The target was the Crp-type helix-turn-helix domain of the Staphylococcus aureus transcriptional regulator ArcR: KFAKDRIIKLICHLCQTVGYDQDEFYEIKQFLTIQLMSDMAGISRETAGHIIHELKDEKLVVKDHKNWLVSKHL

The starting binder was an antibody Fv: VH: QVQLVQSGAEVKKPGASVKVSCKASGYNLAESSLNWMRQAPGQGLEWMGWIFRNGLAIKYADKFQGRVTFTLDTSISTAYMELSRLRSDDTAVYYCARFGGGYIPLAYWGQGTLVTVSS VL: DVVMTQSPLSLPVTLGQPASISCRSSQSLLNLFGMTLLHWYLQKPGQSPQLLIYKVSNRASGVPDRFSGSGSGTDFTLKISRVEAEDVGVYYCMQSRYFPYTFGQGTKLEIK

In silico complex, binder last:
């Protein structure tokens, strides 16, 4: 939960600073990997990967090629 | 001007499938989500799910998972909802709808398609 | 699923008088981006639903200013300052914060 809160706050911040409005989603077009997210959130890559997988299963995050789509339901 | 025009009314027997079309004009169907709702006679509205960016993301409401399929044919600007193994309680008016920009939920609705399931 | 509870379910009103419809959600509709995802729709007789109010208090394009929305957290209100004949129909609140999106039961507004 603590690590999940960190990843979610990071994603939310990125949406608000560099995200593009795409109806139900924000689109982050900048280069962003799970490794980068783990580094920025201060958690292991394995933990970040697990959290991102959960968010994808819930359709709260979607990957379109290089771009990350983040649900406004977050 | 955004317009969503749906296919005509259908009568089906239990166990059959129905495929409702929703033709879009005034926006690019491939750029945004399309939502499907239904309304049983005399009842309220029920969200069935959405399809985003030609299937990049699809969400079905749990109660329809396994029976419903959303597709798009962007070459003719038309979305489809197919519901299989129909039951009498699937009798409803089915609607397509989309969001407006800036997160304006379900700003544009199709006219509705009555599907009647009876033996 | 988030339960949306409307009251009253039937609302007879005299023309020119105000009307008020309540909607309560079973959990907060505030998201992490500061938006409260509660919306109001009107379904006039024989028509598709049409958006009236989005994100609590924003009027959709073409909606008269006699319609207003308010509320926070879990309690929301739609007000009509002076009811007109074209306001007849069923009013629904809807939440889009959580999947599945859910609607209230509807409030049927009729002219006395």
């Amino acid at each position: 939960k603590f690590a999940k809160d960190r990843i979610i706050k990071l994603i939310c911040h990125l949406c608000q600073t560099v995200g593009y409005d795409q109806d139900e989603f924000y689109e982050i077009k900048q280069f962003l990997t799970i490794q980068l997210m783990s580094d920025m959130a201060g958690i292991s890559r394995e933990t970040a990967g697990h959290i991102i997988h959960e968010l994808k299963d819930e359709k709260l995050v979607v990957k379109d090629h290089k771009n990350w789509l983040v649900s406004k339901h977050l | 001007q955004v317009q969503l025009v749906q296919s005509g009314a259908e009568v089906k027997k239990p166990g059959a499938s129905v495929k409702v079309s929703c033709k879009a004009s005034g926006y690019n169907l491939a750029e945004s989500s399309l939502n499907w709702m239904r309304q049983a006679p005399g009842q309220g509205l029920e969200w069935m799910g959405w399809i985003f960016r030609n299937g990049l993301a699809i969400k079905y409401a749990d109660k329809f998972q396994g029976r419903v399929t959303f597709t798009l044919d962007t070459s003719i600007s038309t979305a489809y909802m197919e519901l299989s193994r129909l039951r009498s309680d699937d009798t409803a008016v089915y609607y397509c709808a989309r969001f407006g920009g800036g997160y304006i939920p379900l700003a544009y609705w199709g006219q509705g398609t009555l599907v009647t399931v009876s033996s | 699923d988030v339960v949306m509870t409307q009251s009253p379910l039937s609302l007879p009103v005299t023309l020119g008088q105000p009307a008020s419809i309540s909607c309560r959600s079973s959990q907060s509709l505030l998201n992490l981006f500061g938006m409260t995802l509660l919306h109001w729709y009107l379904q006039k007789p024989g028509q598709s639903p049409q958006l009236l109010i989005y994100k609590v208090s924003n009027r959709a394009s073409g909606v008269p200013d006699r319609f207003s929305g308010s509320g926070s957290g879990t309690d929301f209100t739609l007000k009509i300052s002076r009811v007109e004949a074209e306001d007849v129909g069923v009013y629904y609140c809807m939440q889009s914060r959580y999947f599945p999106y859910t609607f209230g039961q509807g409030t049927k507004l009729e002219i006395k």

Binder residues are prefixed HC (heavy chain) or LC (light chain) and numbered sequentially along each chain. All structures were generated computationally, and effects on binding were predicted from them rather than measured.

The site combined an acidic target loop, D23 and E24, with a strand surface bearing F25, E27, V62 and D64, a helix bearing C12, C15 and Q16, and the terminal residues K72 to L74. The HC mainly covered the acidic loop and strands, and the LC the helix and terminus. Each trial modified the best design up to that point, termed the parent sequence.

## Trial 1: HC K59D/Y103H

Under HC K59D/Y103H, predicted affinity went down, and the parent sequence was retained. HC K59 had grazed target E58, while HC Y103 had rested against target E24 and K72. The variant could not be placed reliably. An aspartate near target E58 may have been repelled, or the smaller histidine may have packed less well.

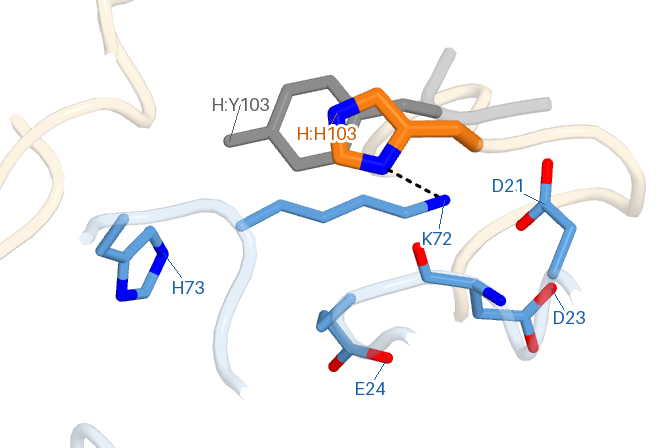
HC Y103H is shown with target D21, D23, E24, K72 and H73 (old side chain gray, new side chain orange, target residues blue). Dashes in these pictures mark polar contacts in a single prediction; the text counts only contacts that most of the models share.

## Trial 2: LC M35F

LC M35F made for an essentially unchanged binder in the predictions and was not adopted. The methionine had lain against target K72, whereas the phenylalanine only brushed target Y26. HC Y103 gained a hydrogen bond to target Y26 but lost its packing against target E24, and LC F33 lost its packing against target L74. These changes may have roughly cancelled.

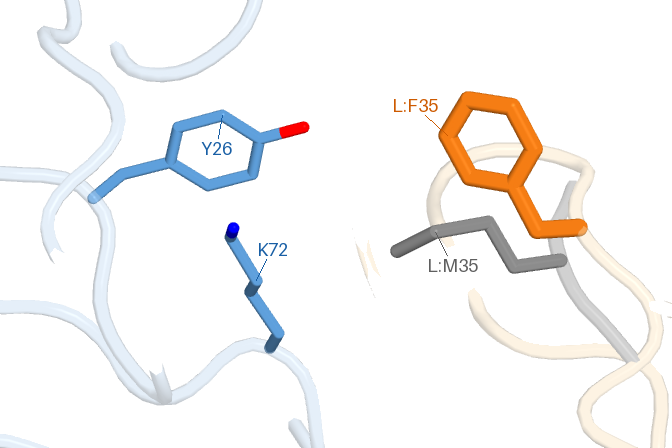
LC M35F is shown with target Y26 and K72.

## Trial 3: HC F99M/Y103R

HC F99M/Y103R did not appreciably alter predicted binding, so the parent sequence stood. At HC 99, methionine preserved the packing against target D23 but not E24. At HC 103, arginine exchanged the tyrosine's contacts with target E24 and K72 for packing and a salt bridge with target D21. The new charge pair plausibly offset the lost aromatic contacts.

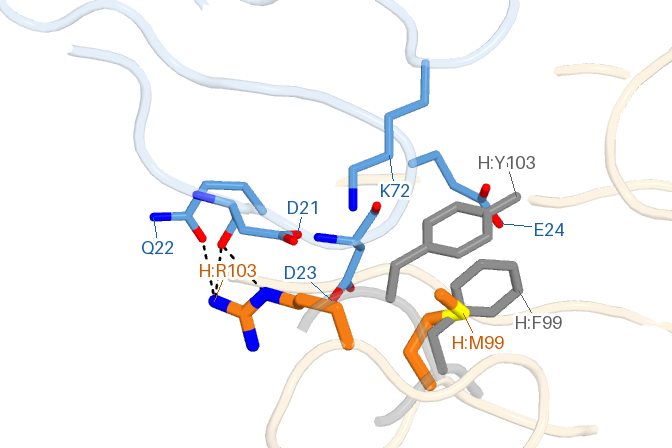
HC F99M/Y103R is shown with target D21, Q22, D23, E24 and K72, with the old binder superimposed on the new pose.

## Trial 4: HC I58E/Y103R

Following HC I58E/Y103R, the Fv was predicted to bind more weakly, and both mutations were discarded. HC I58 had made only marginal contact with target K59, and no dependable model of the new complex emerged. Because HC Y103R had been tolerated in trial 3, the added glutamate was the likelier cause, although the arginine might have behaved differently without HC F99M.

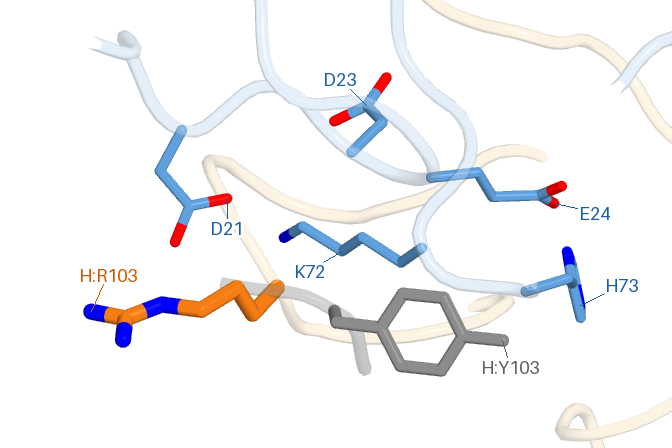
HC Y103R is shown with target D21, D23, E24, K72 and H73.

## Trial 5: LC F33N/F99Y

Relative to the parent sequence, LC F33N/F99Y gave a poorer predicted binder and was set aside. LC F33 had nestled among target C12, C15, Q16, Y26, K72 and L74, and LC F99 had lain against target H73. The variant's pose was uncertain, but a small, polar asparagine would be unlikely to replace such broad packing. An effect of the tyrosine could not be excluded.

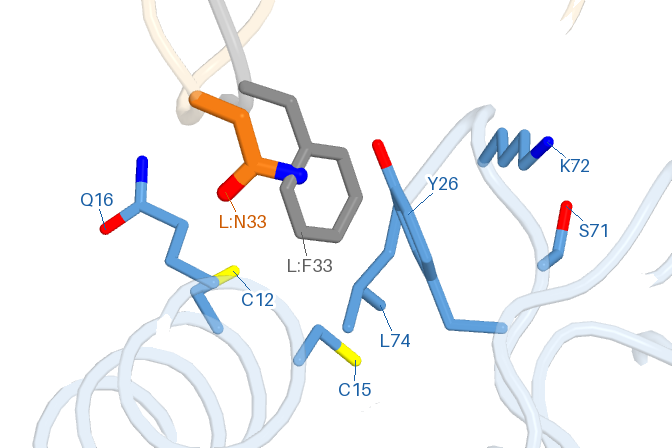
LC F33N is shown with target C12, C15, Q16, Y26, S71, K72 and L74.

## Trial 6: LC L32I

Under LC L32I, computed affinity held about steady, and leucine was kept. Both isomers packed against target C12 and L74, suggesting that either aliphatic shape suited this patch. The backbone hydrogen bond to target L74 disappeared, as did the hydrogen bond from HC R53 to target Q22, without evident cost.

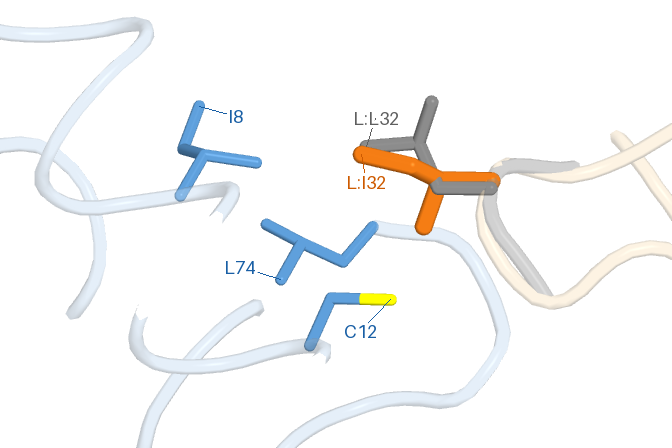
LC L32I is shown with target I8, C12 and L74.

## Trial 7: HC S33T/W50N

HC S33T/W50N made for a better predicted binder, which became the parent sequence. HC S33 had hydrogen-bonded to target E24; threonine instead packed against target D23 and bonded to it through both backbone and side chain. HC N50 lay just within reach of target E24 and gave up the tryptophan's packing against target F25, which HC A57 now contacted. LC Y101 lost its hydrogen bond to target H73. Closer engagement of the acidic loop may have outweighed the losses, but neither mutation was tested alone.

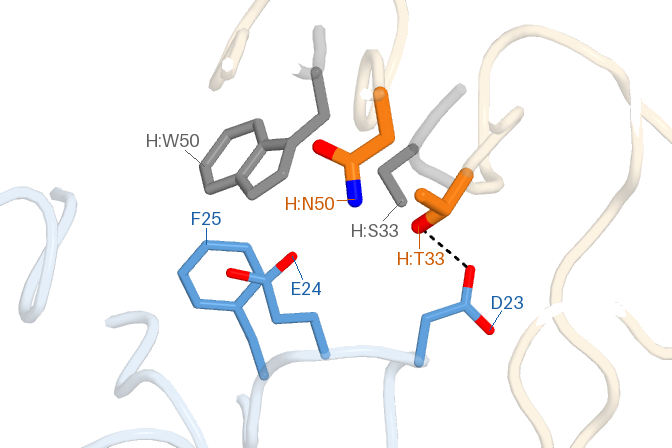
HC S33T/W50N is shown with target D23, E24 and F25.

## Trial 8: HC L29I/F99N

HC L29I/F99N boosted predicted binding, and both mutations were carried forward. HC F99 had simply packed against target D23 and E24, whereas asparagine hydrogen-bonded to both and still packed against the aspartate. HC T33 shifted its packing from target D23 to E24, and LC Y101 regained its bond to target H73. An amide donor probably suited the carboxylates better than a nonpolar ring. HC 29 made no consistent target contact in either form, although an indirect contribution remained possible.

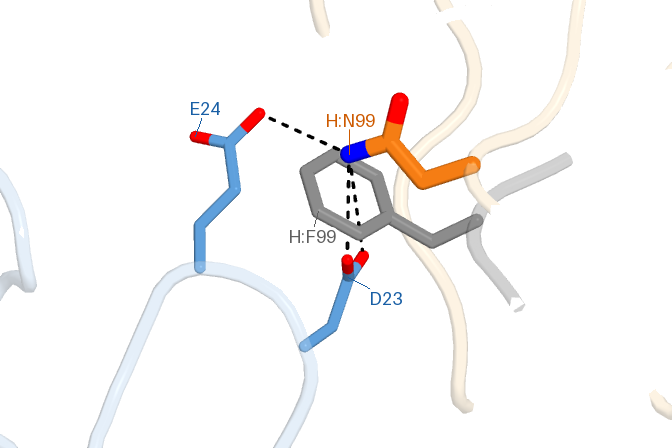
HC F99N is shown with target D23 and E24.

## Trial 9: HC T33K/LC F33Y

Following HC T33K/LC F33Y, the Fv was expected to bind far more weakly, and the pair was rejected. No reliable pose was obtained. Despite its complementary charge, lysine may have been too long to reproduce the threonine's fit against target D23 and E24. Alternatively, the tyrosine hydroxyl may have crowded the pocket occupied by LC F33.

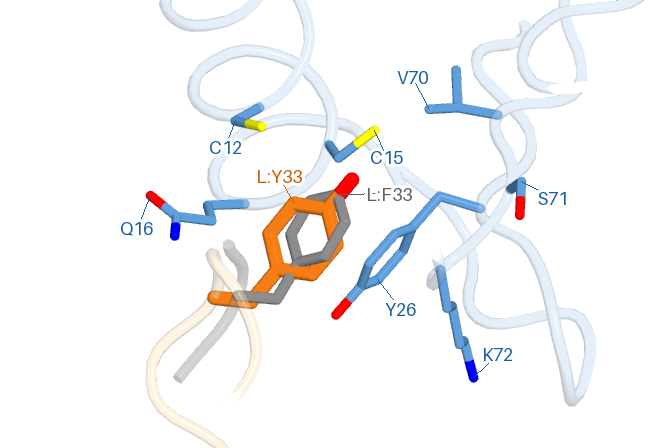
LC F33Y is shown with target C12, C15, Q16, Y26, V70, S71 and K72.

## Trial 10: LC N31K

Compared with the parent sequence, LC N31K gave a much poorer predicted binder and was dropped. The asparagine had hydrogen-bonded to the backbone of target K72. Although the new contacts could not be established, lysine probably failed to match this short-range geometry, and it may also have been repelled by the target lysine.

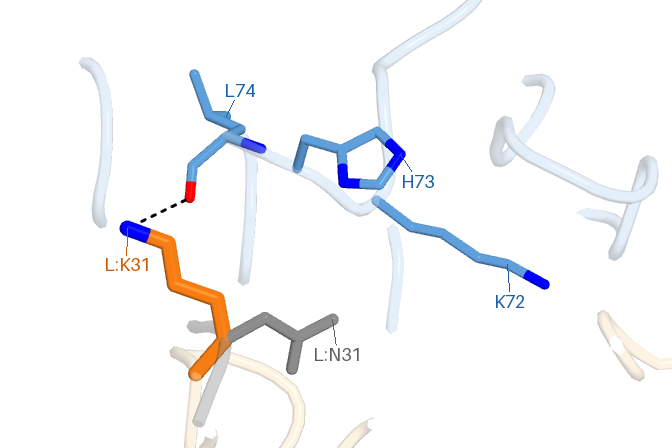
LC N31K is shown with target K72, H73 and L74.

## Trial 11: HC A57V

Under HC A57V, predicted affinity went up, and the mutation entered the parent sequence. Valine kept the alanine's contact with target F25 and also reached V62. Elsewhere, HC R53 gained packing against target L69, and HC Y103 against target H73. The branched side chain appeared to fill the hydrophobic strand surface more completely.

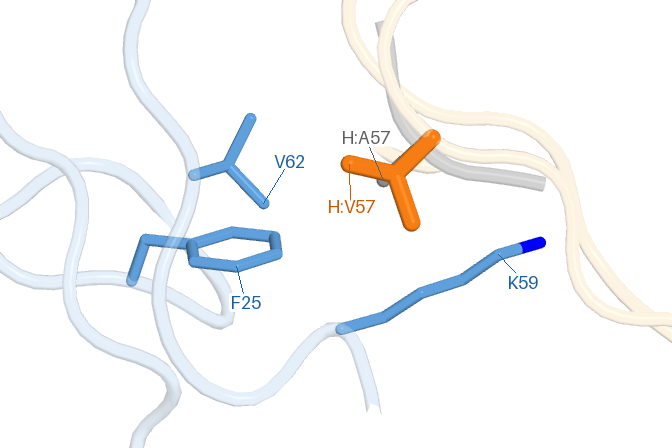
HC A57V is shown with target F25, K59 and V62.

## Trial 12: HC V57E/LC F33S

HC V57E/LC F33S made for a far worse binder by prediction and was not retained. The complex could not be modelled with confidence. Glutamate introduced a charge where valine had met target F25 and V62, while serine removed the ring that had lain against the target helix. Either loss of hydrophobic packing could have been responsible.

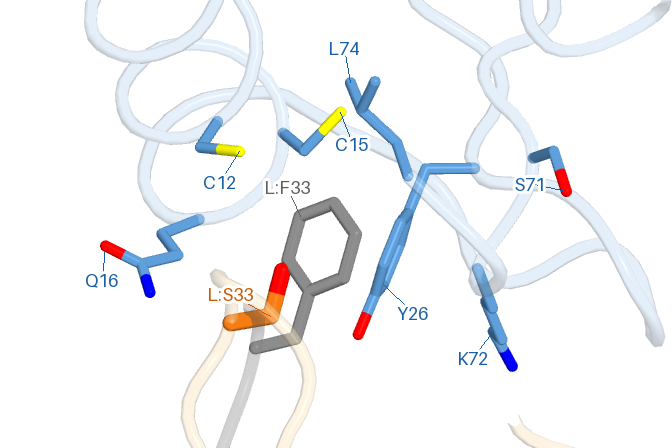
LC F33S is shown with target C12, C15, Q16, Y26, S71, K72 and L74.

## Trial 13: HC R53G

HC R53G reduced predicted binding, so arginine was kept. It had formed salt bridges with target E27 and D64, a hydrogen bond to target Q22 and packing with target L69. Glycine made no lasting contact, and HC V57 also lost its hold on target V62. The result was consistent with a preference for a long, cationic side chain at this acidic pair.

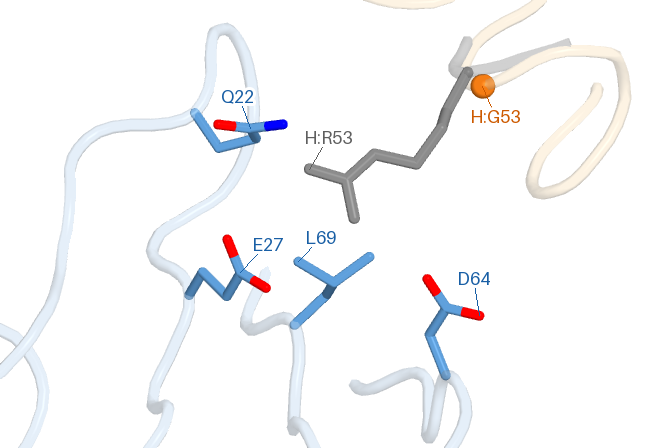
HC R53G is shown with target Q22, E27, D64 and L69.

## Trial 14: HC T33S/N99T

Following HC T33S/N99T, modelled binding was weaker, and the parent sequence stood. Serine preserved the contacts of HC T33 and added a hydrogen bond to target E24. HC T99 still packed against target D23 but lacked the asparagine's bonds to both loop acids. HC F52 gained contact with target D23, while HC Y103 lost its packing against target H73 and LC Y101 a bond to target E24. The contacts pointed to HC N99T as the more probable cause, though it was not isolated.

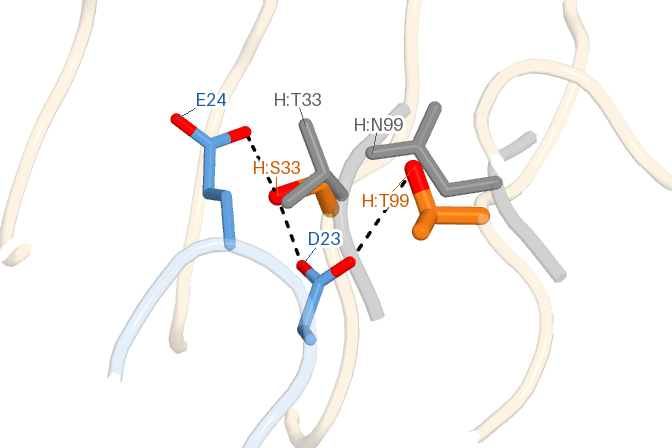
HC T33S/N99T is shown with target D23 and E24.

## Trial 15: HC F52G/LC F33L

Relative to the parent sequence, HC F52G/LC F33L gave a far poorer predicted binder and was discarded. Glycine abolished the packing of HC F52 against target F25, and neighbouring HC R53 lost its salt bridges and its contact with target L69. LC L33 still met target C12, C15, Y26 and K72, but no longer Q16 or L74. Both mutations may have contributed, with the HC ring perhaps needed to position the arginine.

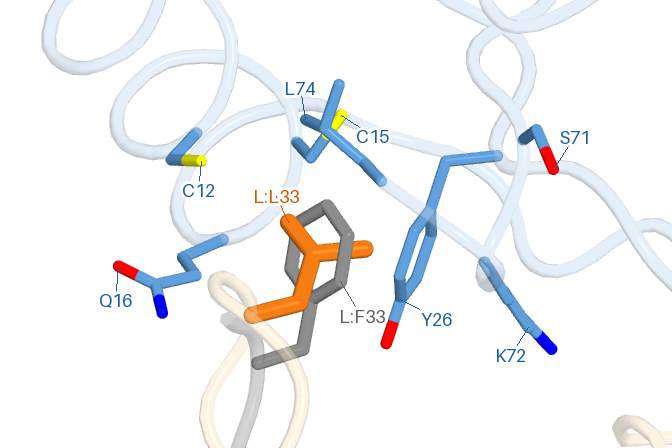
LC F33L is shown with target C12, C15, Q16, Y26, S71, K72 and L74.

## The resulting design and the preferences of the site

The best design arose in trial 11, carried HC L29I/S33T/W50N/A57V/F99N, and was predicted to bind far better than the starting Fv. Its sequence was: VH: QVQLVQSGAEVKKPGASVKVSCKASGYNIAESTLNWMRQAPGQGLEWMGNIFRNGLVIKYADKFQGRVTFTLDTSISTAYMELSRLRSDDTAVYYCARNGGGYIPLAYWGQGTLVTVSS VL: DVVMTQSPLSLPVTLGQPASISCRSSQSLLNLFGMTLLHWYLQKPGQSPQLLIYKVSNRASGVPDRFSGSGSGTDFTLKISRVEAEDVGVYYCMQSRYFPYTFGQGTKLEIK

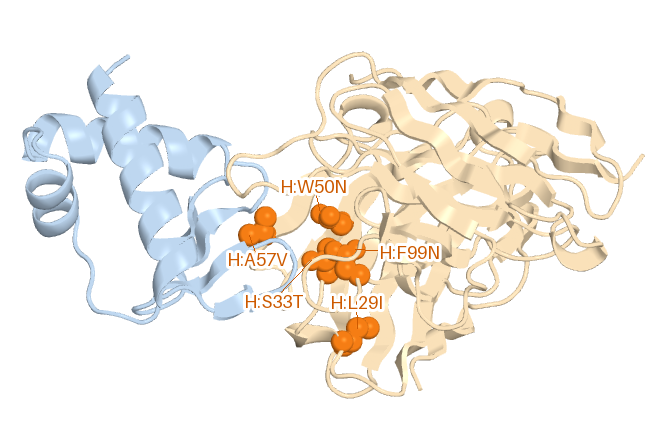
The whole final complex is shown with the target pale blue, the binder pale orange and the side chains that differ from the start as orange spheres.

At target D23 and E24, the predictions favored compact hydrogen-bonding side chains, namely HC T33, N50 and N99, although each was introduced as part of a pair. On the strands, they favored hydrophobic HC F52 and V57 over the patch formed by target F25 and V62, with cationic HC R53 bridging target E27 and D64. At the helix and terminus, they favored the ring of LC F33, leucine or isoleucine at LC 32, and the short amide of LC N31 against the target backbone, with LC F99, LC Y101 and HC Y103 gathered around target H73.

The clearest changes to avoid were lysine at LC 31 and loss of the arginine side chain at HC 53. Every variant that replaced LC F33 or placed an acid at HC 57, 58 or 59 was also predicted to bind more weakly, though always in the company of a second mutation.